Client: My target is a histone-like protein from Bundooravirus, possibly just one domain of it, and my binder is a nanobody.

Target: MAKYITRQITQTKVEAHIVKMNEDGTMIAEPIEPIVLEGNVSADKAQQKLNQLRKGDSPATVSKVEPTTDYYRMETTKFAELGEKIEAPEKTEQAV

Starting nanobody: QVQLVESGGGSVQAGGSLRLSCAASGSIYRIAVIGWFRQAPGKEREGVAALSTNSGKAYYANSVKGRFTVSLDNAKNTVYLQMNSLKPEDTALYYCAAHTPLYSGNENEALFGYWGQGTQVTVSA

Computed backbone of the complex, before any changes:
């Protein structure tokens, strides 16, 4: 018999930029490709991760962090796959 | 919240040197870039130099390259602008400014959310 649970997956999209100076002394923000981090990551933690990833290169500054949470119905009696994506339940009872 | 205080301005003859300081306090761990700007009478404020506080990478406007140097003293939470071979054209009110994460200005001084009050530099012929 199949049994189901609701699984929550949270990720944080991190948008960032490089501050550069043009020849005339004008400073600009040039966007870089966003990264995605596991979990709900604060701007401070995201900045620390960016600093690590860009060590020895042009430093990047976090512009925006956008956490999102998706919910999946998972069948507990089978080897784990996320199963069907669902709308957020009225009460979220468990996290894995 | 970040506070910035400039110091070290003054009067000097052409060819002389001055060192400006930008002392930071408050949530200084959030500062990603310190920028130096200047404004001469009757002119718009212009970027002079910038320093990434994470990597130590520095940027300079062409008008000051080779004469000005930015540096960071982490122990004192202070960024310096060393100005050598000063010219009368360098006479201006000098500001330091801070760029932090999540600040979304589009360019130049609009990128900087925190500003000092300025320090005057006067270079006589």
């Amino acid at each position: 018999m199949a049994k189901y649970i609701t699984r929550q997956i949270t990720q944080t999209k991190v948008e960032a930029h490089i501050v550069k100076m043009n020849e005339d002394g004008t400073m600009i923000a040039e966007p870089i490709e966003p990264i995605v981090l596991e979990g709900n990551v604060s701007a401070d933690k995201a900045q620390q991760k960016l600093n690590q990833l860009r060590k020895g290169d042009s430093p990047a500054t976090v512009s925006k962090v956008e956490p999102t949470t998706d919910y999946y119905r998972m069948e507990t009696t089978k080897f784990a796959e996320l199963g069907e994506k669902i709308e957020a339940p009225e009460k979220t009872e468990q996290a894995v | 919240q970040v506070q910035l205080v400039e110091s070290g301005g003054g009067s000097v003859q052409a060819g002389g040197s001055l060192r400006l300081s930008c002392a930071a306090s408050g949530s200084i761990y959030r500062i990603a870039v310190i920028g130096w700007f200047r404004q001469a009478p009757g002119k718009e404020r212009e970027g002079v130099a910038a320093l990434s506080t994470n990597s130590g990478k520095a940027y300079y406007a062409n008008s000051v390259k080779g004469r000005f140097t930015v540096s960071l003293d982490n122990a004192k939470n202070t960024v310096y602008l060393q100005m050598n071979s000063l010219k009368p054209e360098d006479t201006a009110l000098y500001y330091c400014a801070a760029h932090t994460p999540l600040y979304s200005g589009n360019e130049n001084e609009a990128l900087f959310g925190y500003w000092g009050q300025g320090t005057q530099v006067t270079v006589s012929a």

What is the site like?

Consultant: It spans strands, nearby loops and one side of a helix. Every structure and binding outcome here comes from computation, and nothing is measured. Numbering is sequential along each chain, with no antibody scheme, and every edit is on the binder.

Client: The first round changes isoleucine 28 to threonine, alanine 32 to asparagine and valine 33 to isoleucine, all in CDR1. Binder Ile28 has no stable contact, Ala32 touches target Thr61, and Val33 touches target Val19. Harmful or helpful?

Consultant: Helpful, the prediction suggests. Asn32 hydrogen-bonds to target Gln47 and Thr61, Ile33 stays against Val19, and Thr28 makes no lasting contact. An amide plausibly suits those polar partners, though no edit can take sole credit. This becomes the template, the best design so far, on which edits build.

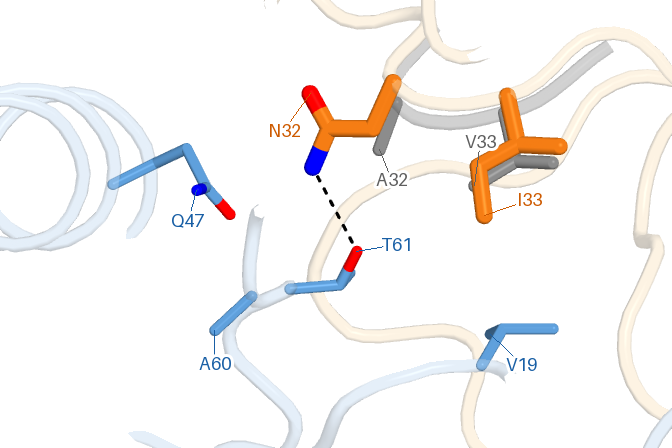
Alanine 32 to asparagine and valine 33 to isoleucine near target Val19, Gln47 and Thr61, with old side chains gray, new ones orange and target residues blue. Here and below, any dashes link polar atoms that lie close in one sampled model; some don't hold up in repeat predictions, and the text doesn't count them.

Client: Next come arginine 30 to glycine, glutamate 107 to aspartate and asparagine 108 to phenylalanine. Arg30 forms a salt bridge with target Asp44. In CDR3, Glu107 touches target Ile28, while Asn108 touches target Thr26 and hydrogen-bonds to Met27's backbone. Does this strengthen the hold?

Consultant: No, predicted binding gets much weaker, with no reliable pose. Losing the salt bridge or the amide could be responsible.

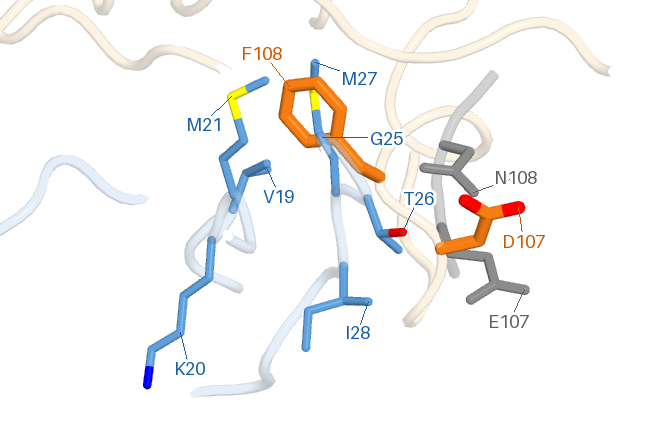
Asparagine 108 to phenylalanine and glutamate 107 to aspartate, overlaid on the template's pose near target Thr26, Met27 and Ile28.

Client: Thr100 in CDR3 only grazes target Thr61. How would threonine 100 to valine change engagement?

Consultant: It leaves predicted engagement about the same, so the template stays. Valine grazes Thr61 too, suggesting the hydroxyl contributes little.

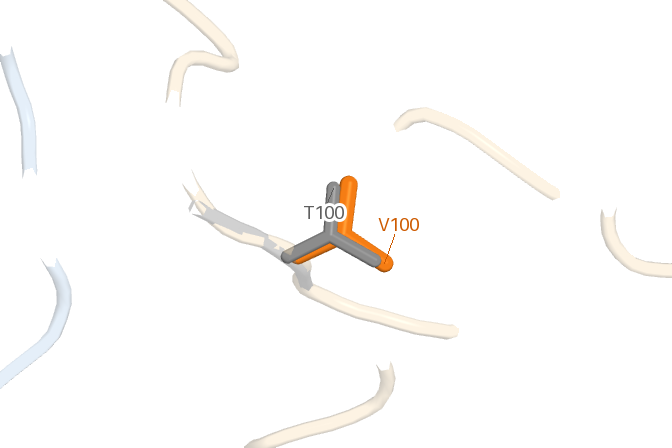
Threonine 100 to valine, with no target residue close enough to draw.

Client: Take proline 101 to leucine, tyrosine 103 to arginine and glutamate 107 to threonine. Pro101 rests on target Gln47, Tyr103 skims target His17, and Glu107 meets target Ile28. Gain, loss or neutral?

Consultant: Neutral, as modelled, and not carried forward. Leu101 adds target Ala43 and Arg103 makes a backbone hydrogen bond to His17, while Thr107 lets go of Ile28. Hydrogen bonds lost elsewhere may offset the additions.

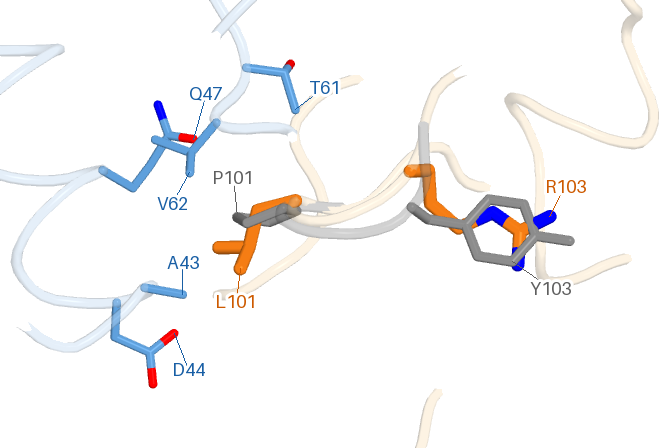
Proline 101 to leucine and tyrosine 103 to arginine, with target Ala43 and Gln47.

Client: Leu102 in CDR3 lies against target Ala43 and pairs backbones with target Val62. What happens with leucine 102 to alanine?

Consultant: Binding is predicted to deteriorate. The backbone bond survives but the Ala43 contact goes, probably because a methyl group cannot reach that far.

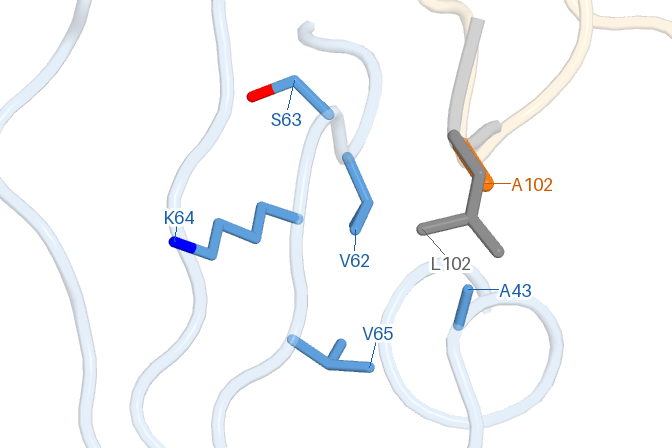
Leucine 102 to alanine near target Ala43 and Val62.

Client: Consider threonine 100 to serine, leucine 111 to alanine and phenylalanine 112 to arginine, all in CDR3. Thr100 brushes target Thr61, Leu111 covers target Val19, Met27, Ile28 and Ala29, and Phe112 also meets Met27. Harmful or helpful?

Consultant: Very harmful, by prediction, and no convincing complex forms. Shrinking one hydrophobic side chain and charging another likely leaves that greasy patch poorly covered.

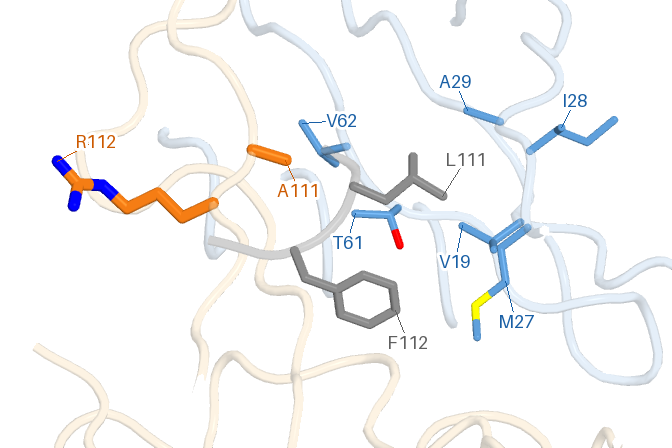
Leucine 111 to alanine and phenylalanine 112 to arginine, overlaid on the template's pose near target Val19, Met27 and Ile28.

Client: Now arginine 30 to glycine, isoleucine 33 to tyrosine and leucine 102 to tyrosine. The originals contact target Asp44, Val19 and Ala43, respectively. Does the binder hold more strongly?

Consultant: No, computed binding is far weaker, and the pose is uncertain. The rings may crowd sites that suit aliphatic chains, or the missing salt bridge may matter.

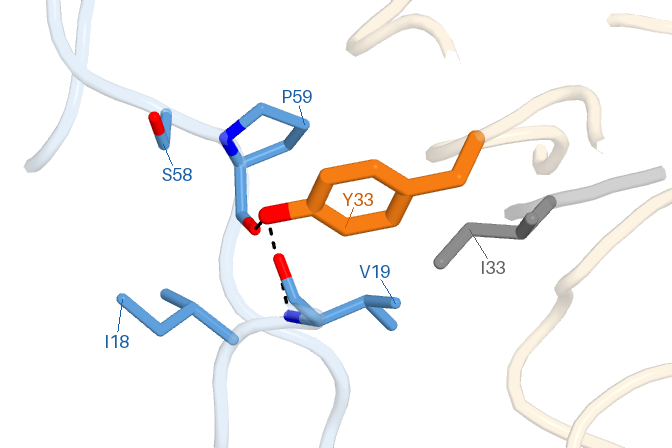
Isoleucine 33 to tyrosine near target Val19 and Pro59.

Client: How would leucine 111 to tryptophan alone change engagement, given leucine's place on the patch around target Met27?

Consultant: It sharply weakens modelled engagement, leaving no dependable pose. Hydrophobicity seems insufficient here, and the indole is probably too bulky.

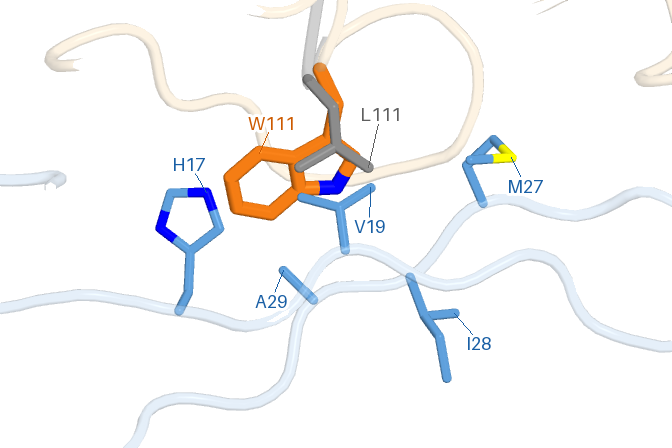
Leucine 111 to tryptophan near target Val19, Met27 and Ala29.

Client: Label leucine 102 to glutamine, at the contact with target Ala43 and Val62, as gain, loss or neutral.

Consultant: A predicted loss. Gln102 keeps the backbone bond but trades Ala43 for target Ser63. As with alanine, giving up leucine's nonpolar contact appears costly.

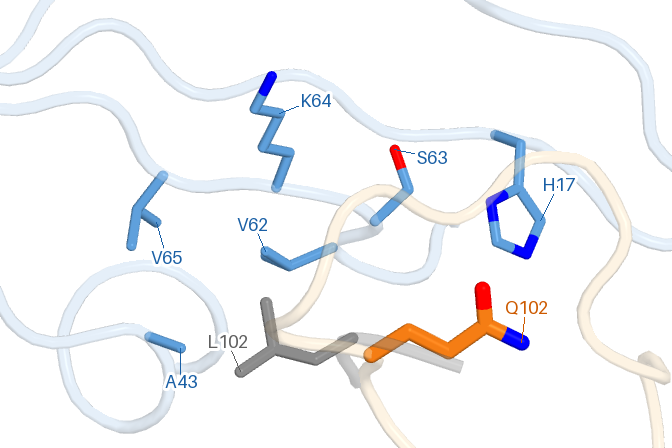
Leucine 102 to glutamine near target Ala43, Val62 and Ser63.

Client: What happens with asparagine 32 to isoleucine, asparagine 54 to arginine and phenylalanine 112 to tyrosine? Asn32 bonds to target Gln47 and Thr61, Asn54 in CDR2 hardly reaches target Asn51 and Pro59, and Phe112 touches target Met27.

Consultant: Expected binding deteriorates. Arg54 leans on Asn51 and Tyr112 keeps Met27, but Ile32 merely touches Gln47. Its inability to make asparagine's hydrogen bonds is a likely cause.

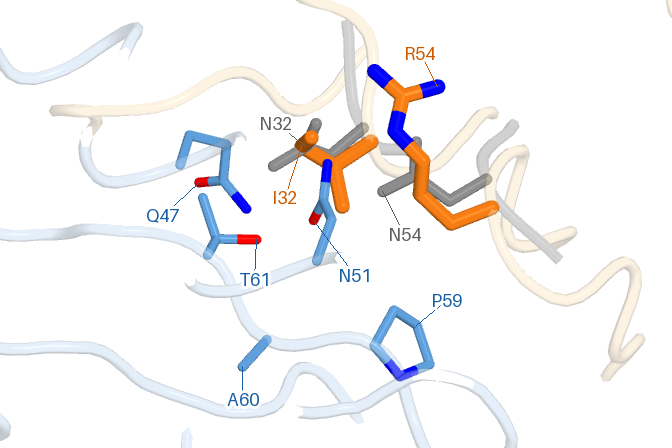
Asparagine 32 to isoleucine and asparagine 54 to arginine near target Gln47, Asn51 and Thr61.

Client: This round has serine 104 to threonine, glutamate 107 to tyrosine and asparagine 108 to phenylalanine. Ser104 has no regular partner, and the others lie along target Thr26 to Ile28. Harmful or helpful?

Consultant: Severely harmful in the prediction, which cannot place the binder with confidence. Two adjacent rings may fit poorly against that stretch.

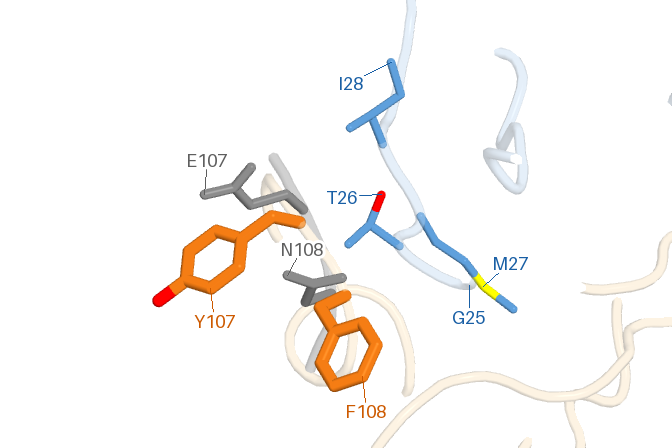
Asparagine 108 to phenylalanine and glutamate 107 to tyrosine near target Thr26, Met27 and Ile28.

Client: Does leucine 102 to glutamate strengthen the hold where leucine meets target Ala43 and Val62?

Consultant: No, predicted binding falls steeply, without a trustworthy pose. Glutamine is similar in size and costs less, which points to the negative charge as an added penalty.

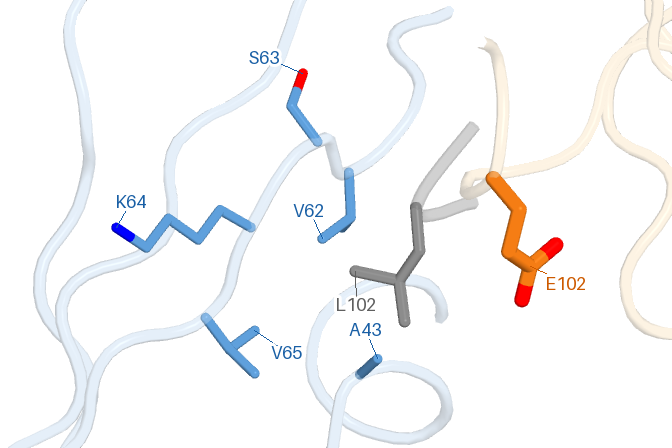
Leucine 102 to glutamate near target Ala43 and Val62.

Client: How would asparagine 54 to tyrosine, tyrosine 59 to leucine and proline 101 to tyrosine change engagement? Asn54 skims target Asn51 and Pro59, binder Tyr59 touches target Met21, and Pro101 touches target Gln47.

Consultant: They weaken computed engagement. Yet Tyr54 meets Asn51, Leu59 adds target Lys20, and Tyr101 spreads over the helix, hydrogen-bonding to target Asp44. Losses elsewhere include binder Tyr29's bond to Asp44, but the contacts do not clearly explain the result.

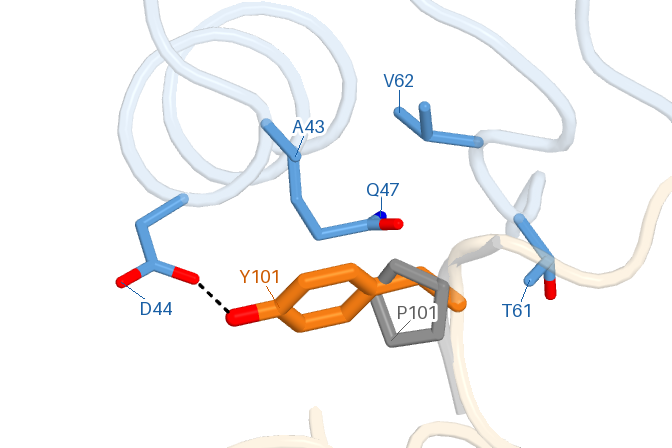
Proline 101 to tyrosine near target Ala43, Asp44 and Gln47.

Client: Asparagine 32 to tyrosine replaces the amide bonded to target Gln47 and Thr61. Gain, loss or neutral?

Consultant: Loss, as predicted. Tyr32 rests on Gln47 and bonds to target Asn51 instead. Together with the isoleucine variant, this suggests a short polar bridge between Gln47 and Thr61 fits better.

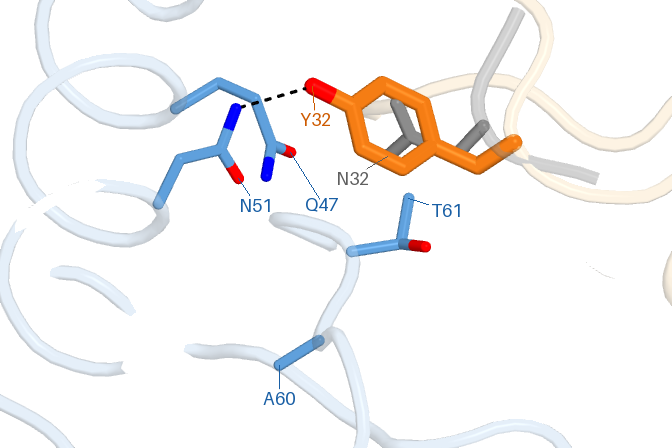
Asparagine 32 to tyrosine near target Gln47, Asn51 and Thr61.

Client: What happens when the binder carries only glutamate 107 to phenylalanine, at its contact with target Ile28?

Consultant: Modelled binding deteriorates badly, and no pose is credible. A ring might look attractive beside isoleucine, but this position may lack room for one.

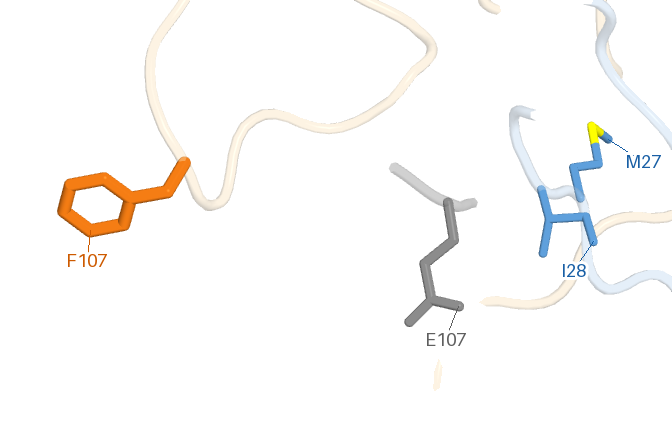
Glutamate 107 to phenylalanine, overlaid on the template's pose near target Met27 and Ile28.

Client: Take glutamate 107 to valine, asparagine 108 to phenylalanine and leucine 111 to tryptophan. All three originals contact target Met27 or Ile28. Harmful or helpful?

Consultant: Predicted to be very harmful, with the placement unresolved. Trp111 is damaging alone and could account for this, so we learn little about the other two.

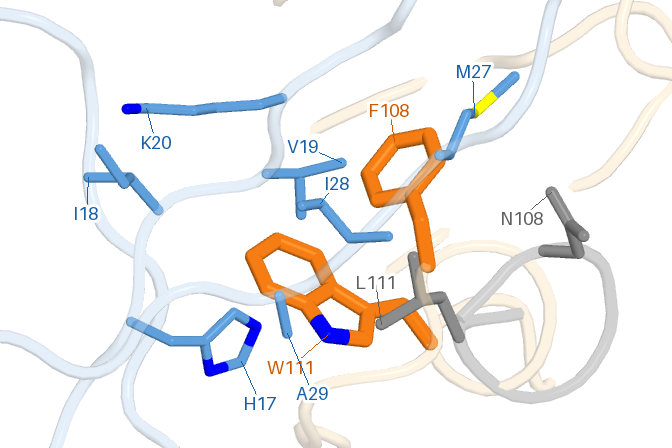
Leucine 111 to tryptophan and asparagine 108 to phenylalanine, overlaid on the template's pose near target Val19, Met27 and Ile28.

Client: Next are isoleucine 33 to lysine, histidine 99 to glutamine and glutamate 107 to alanine. Ile33 and CDR3's His99 touch target Val19, His99 hydrogen-bonds to target His17 and Thr61, and Glu107 touches target Ile28. Is the hold stronger?

Consultant: No, it is expected to be much weaker, and no clear pose emerges. A charge beside Val19 or disruption of histidine's bonds could each explain that.

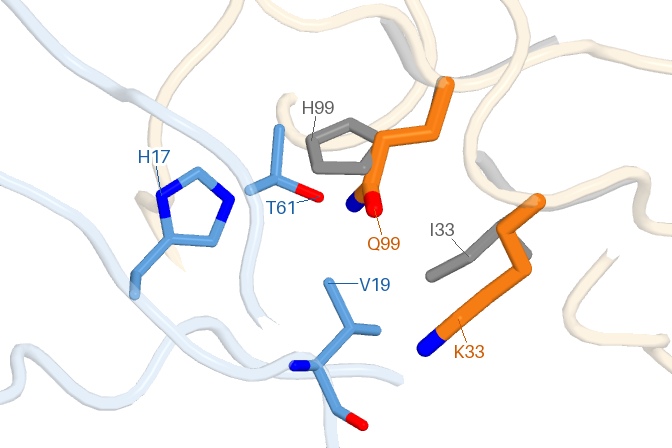
Histidine 99 to glutamine and isoleucine 33 to lysine, overlaid on the template's pose near target His17, Val19 and Thr61.

Client: How would histidine 99 to arginine, proline 101 to leucine and leucine 102 to arginine change engagement? His99 meets target His17, Val19 and Thr61, while the others touch the helix at target Gln47 and Ala43.

Consultant: They greatly weaken predicted engagement, leaving the pose in doubt. Leu101 appears in an earlier neutral variant, so suspicion falls on the long, charged arginines.

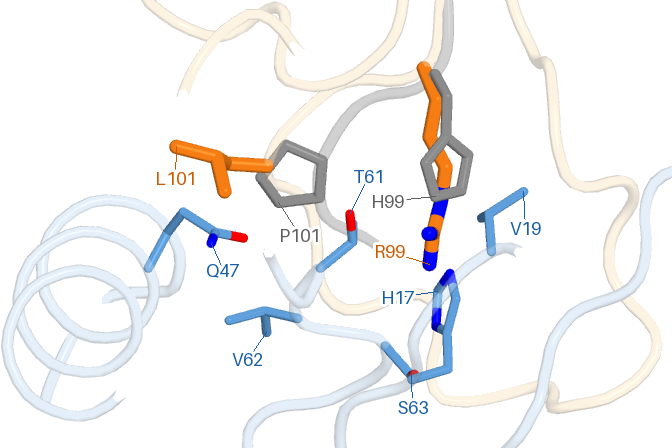
Histidine 99 to arginine and proline 101 to leucine, overlaid on the template's pose near target His17, Gln47 and Thr61.

Client: And glutamate 107 to serine, again at the contact with target Ile28: gain, loss or neutral?

Consultant: A large predicted gain, making this the new template. Ser107 has no persistent target contact, and backbone pairings from binder Asn106 to target Ala29 and binder Asn108 to target Met27 disappear. The contacts therefore do not explain the gain. A small, uncharged residue may simply suit the loop.

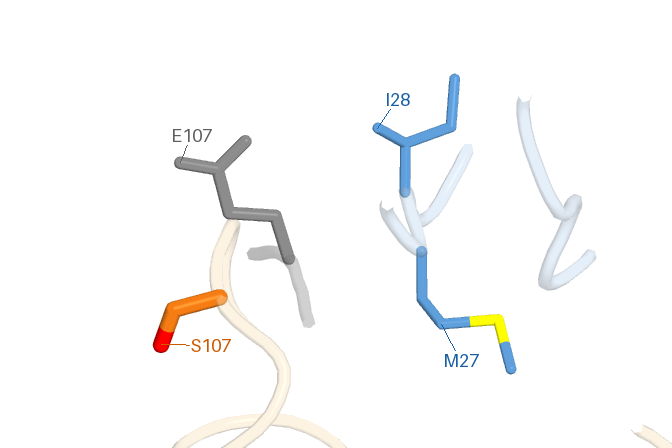
Glutamate 107 to serine near target Met27 and Ile28.

Client: Which design is best overall?

Consultant: That one, carrying isoleucine 28 to threonine, alanine 32 to asparagine, valine 33 to isoleucine and glutamate 107 to serine. It is predicted to be far better than the start, with moderate confidence in its interface.

Final design: QVQLVESGGGSVQAGGSLRLSCAASGSTYRINIIGWFRQAPGKEREGVAALSTNSGKAYYANSVKGRFTVSLDNAKNTVYLQMNSLKPEDTALYYCAAHTPLYSGNSNEALFGYWGQGTQVTVSA

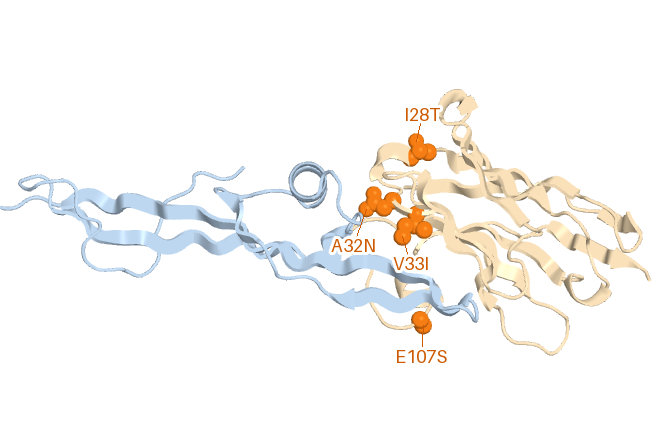
The final complex, with the target pale blue, the binder pale orange and side chains that differ from the start as orange spheres.

Client: So what does this target want from a binder?

Consultant: The predictions favor hydrophobic side chains of fitting size: binder Leu102 on target Ala43, binder Ile33 on target Val19, and binder Leu111, Phe112 and framework Phe37 around target Met27. They also favor matched polar partners, with binder Asn32 bridging target Gln47 and Thr61. Binder His99 bonding to target His17 and Thr61, binder Arg30 pairing with target Asp44, and binder Asn108 beside Met27 look worth keeping, though they are only ever replaced alongside other edits.

At binder position 107 the predictions favor serine, even without a steady contact. They disfavor phenylalanine there, tryptophan at 111, tyrosine at 32, and a shortened, polar or especially acidic side chain at 102.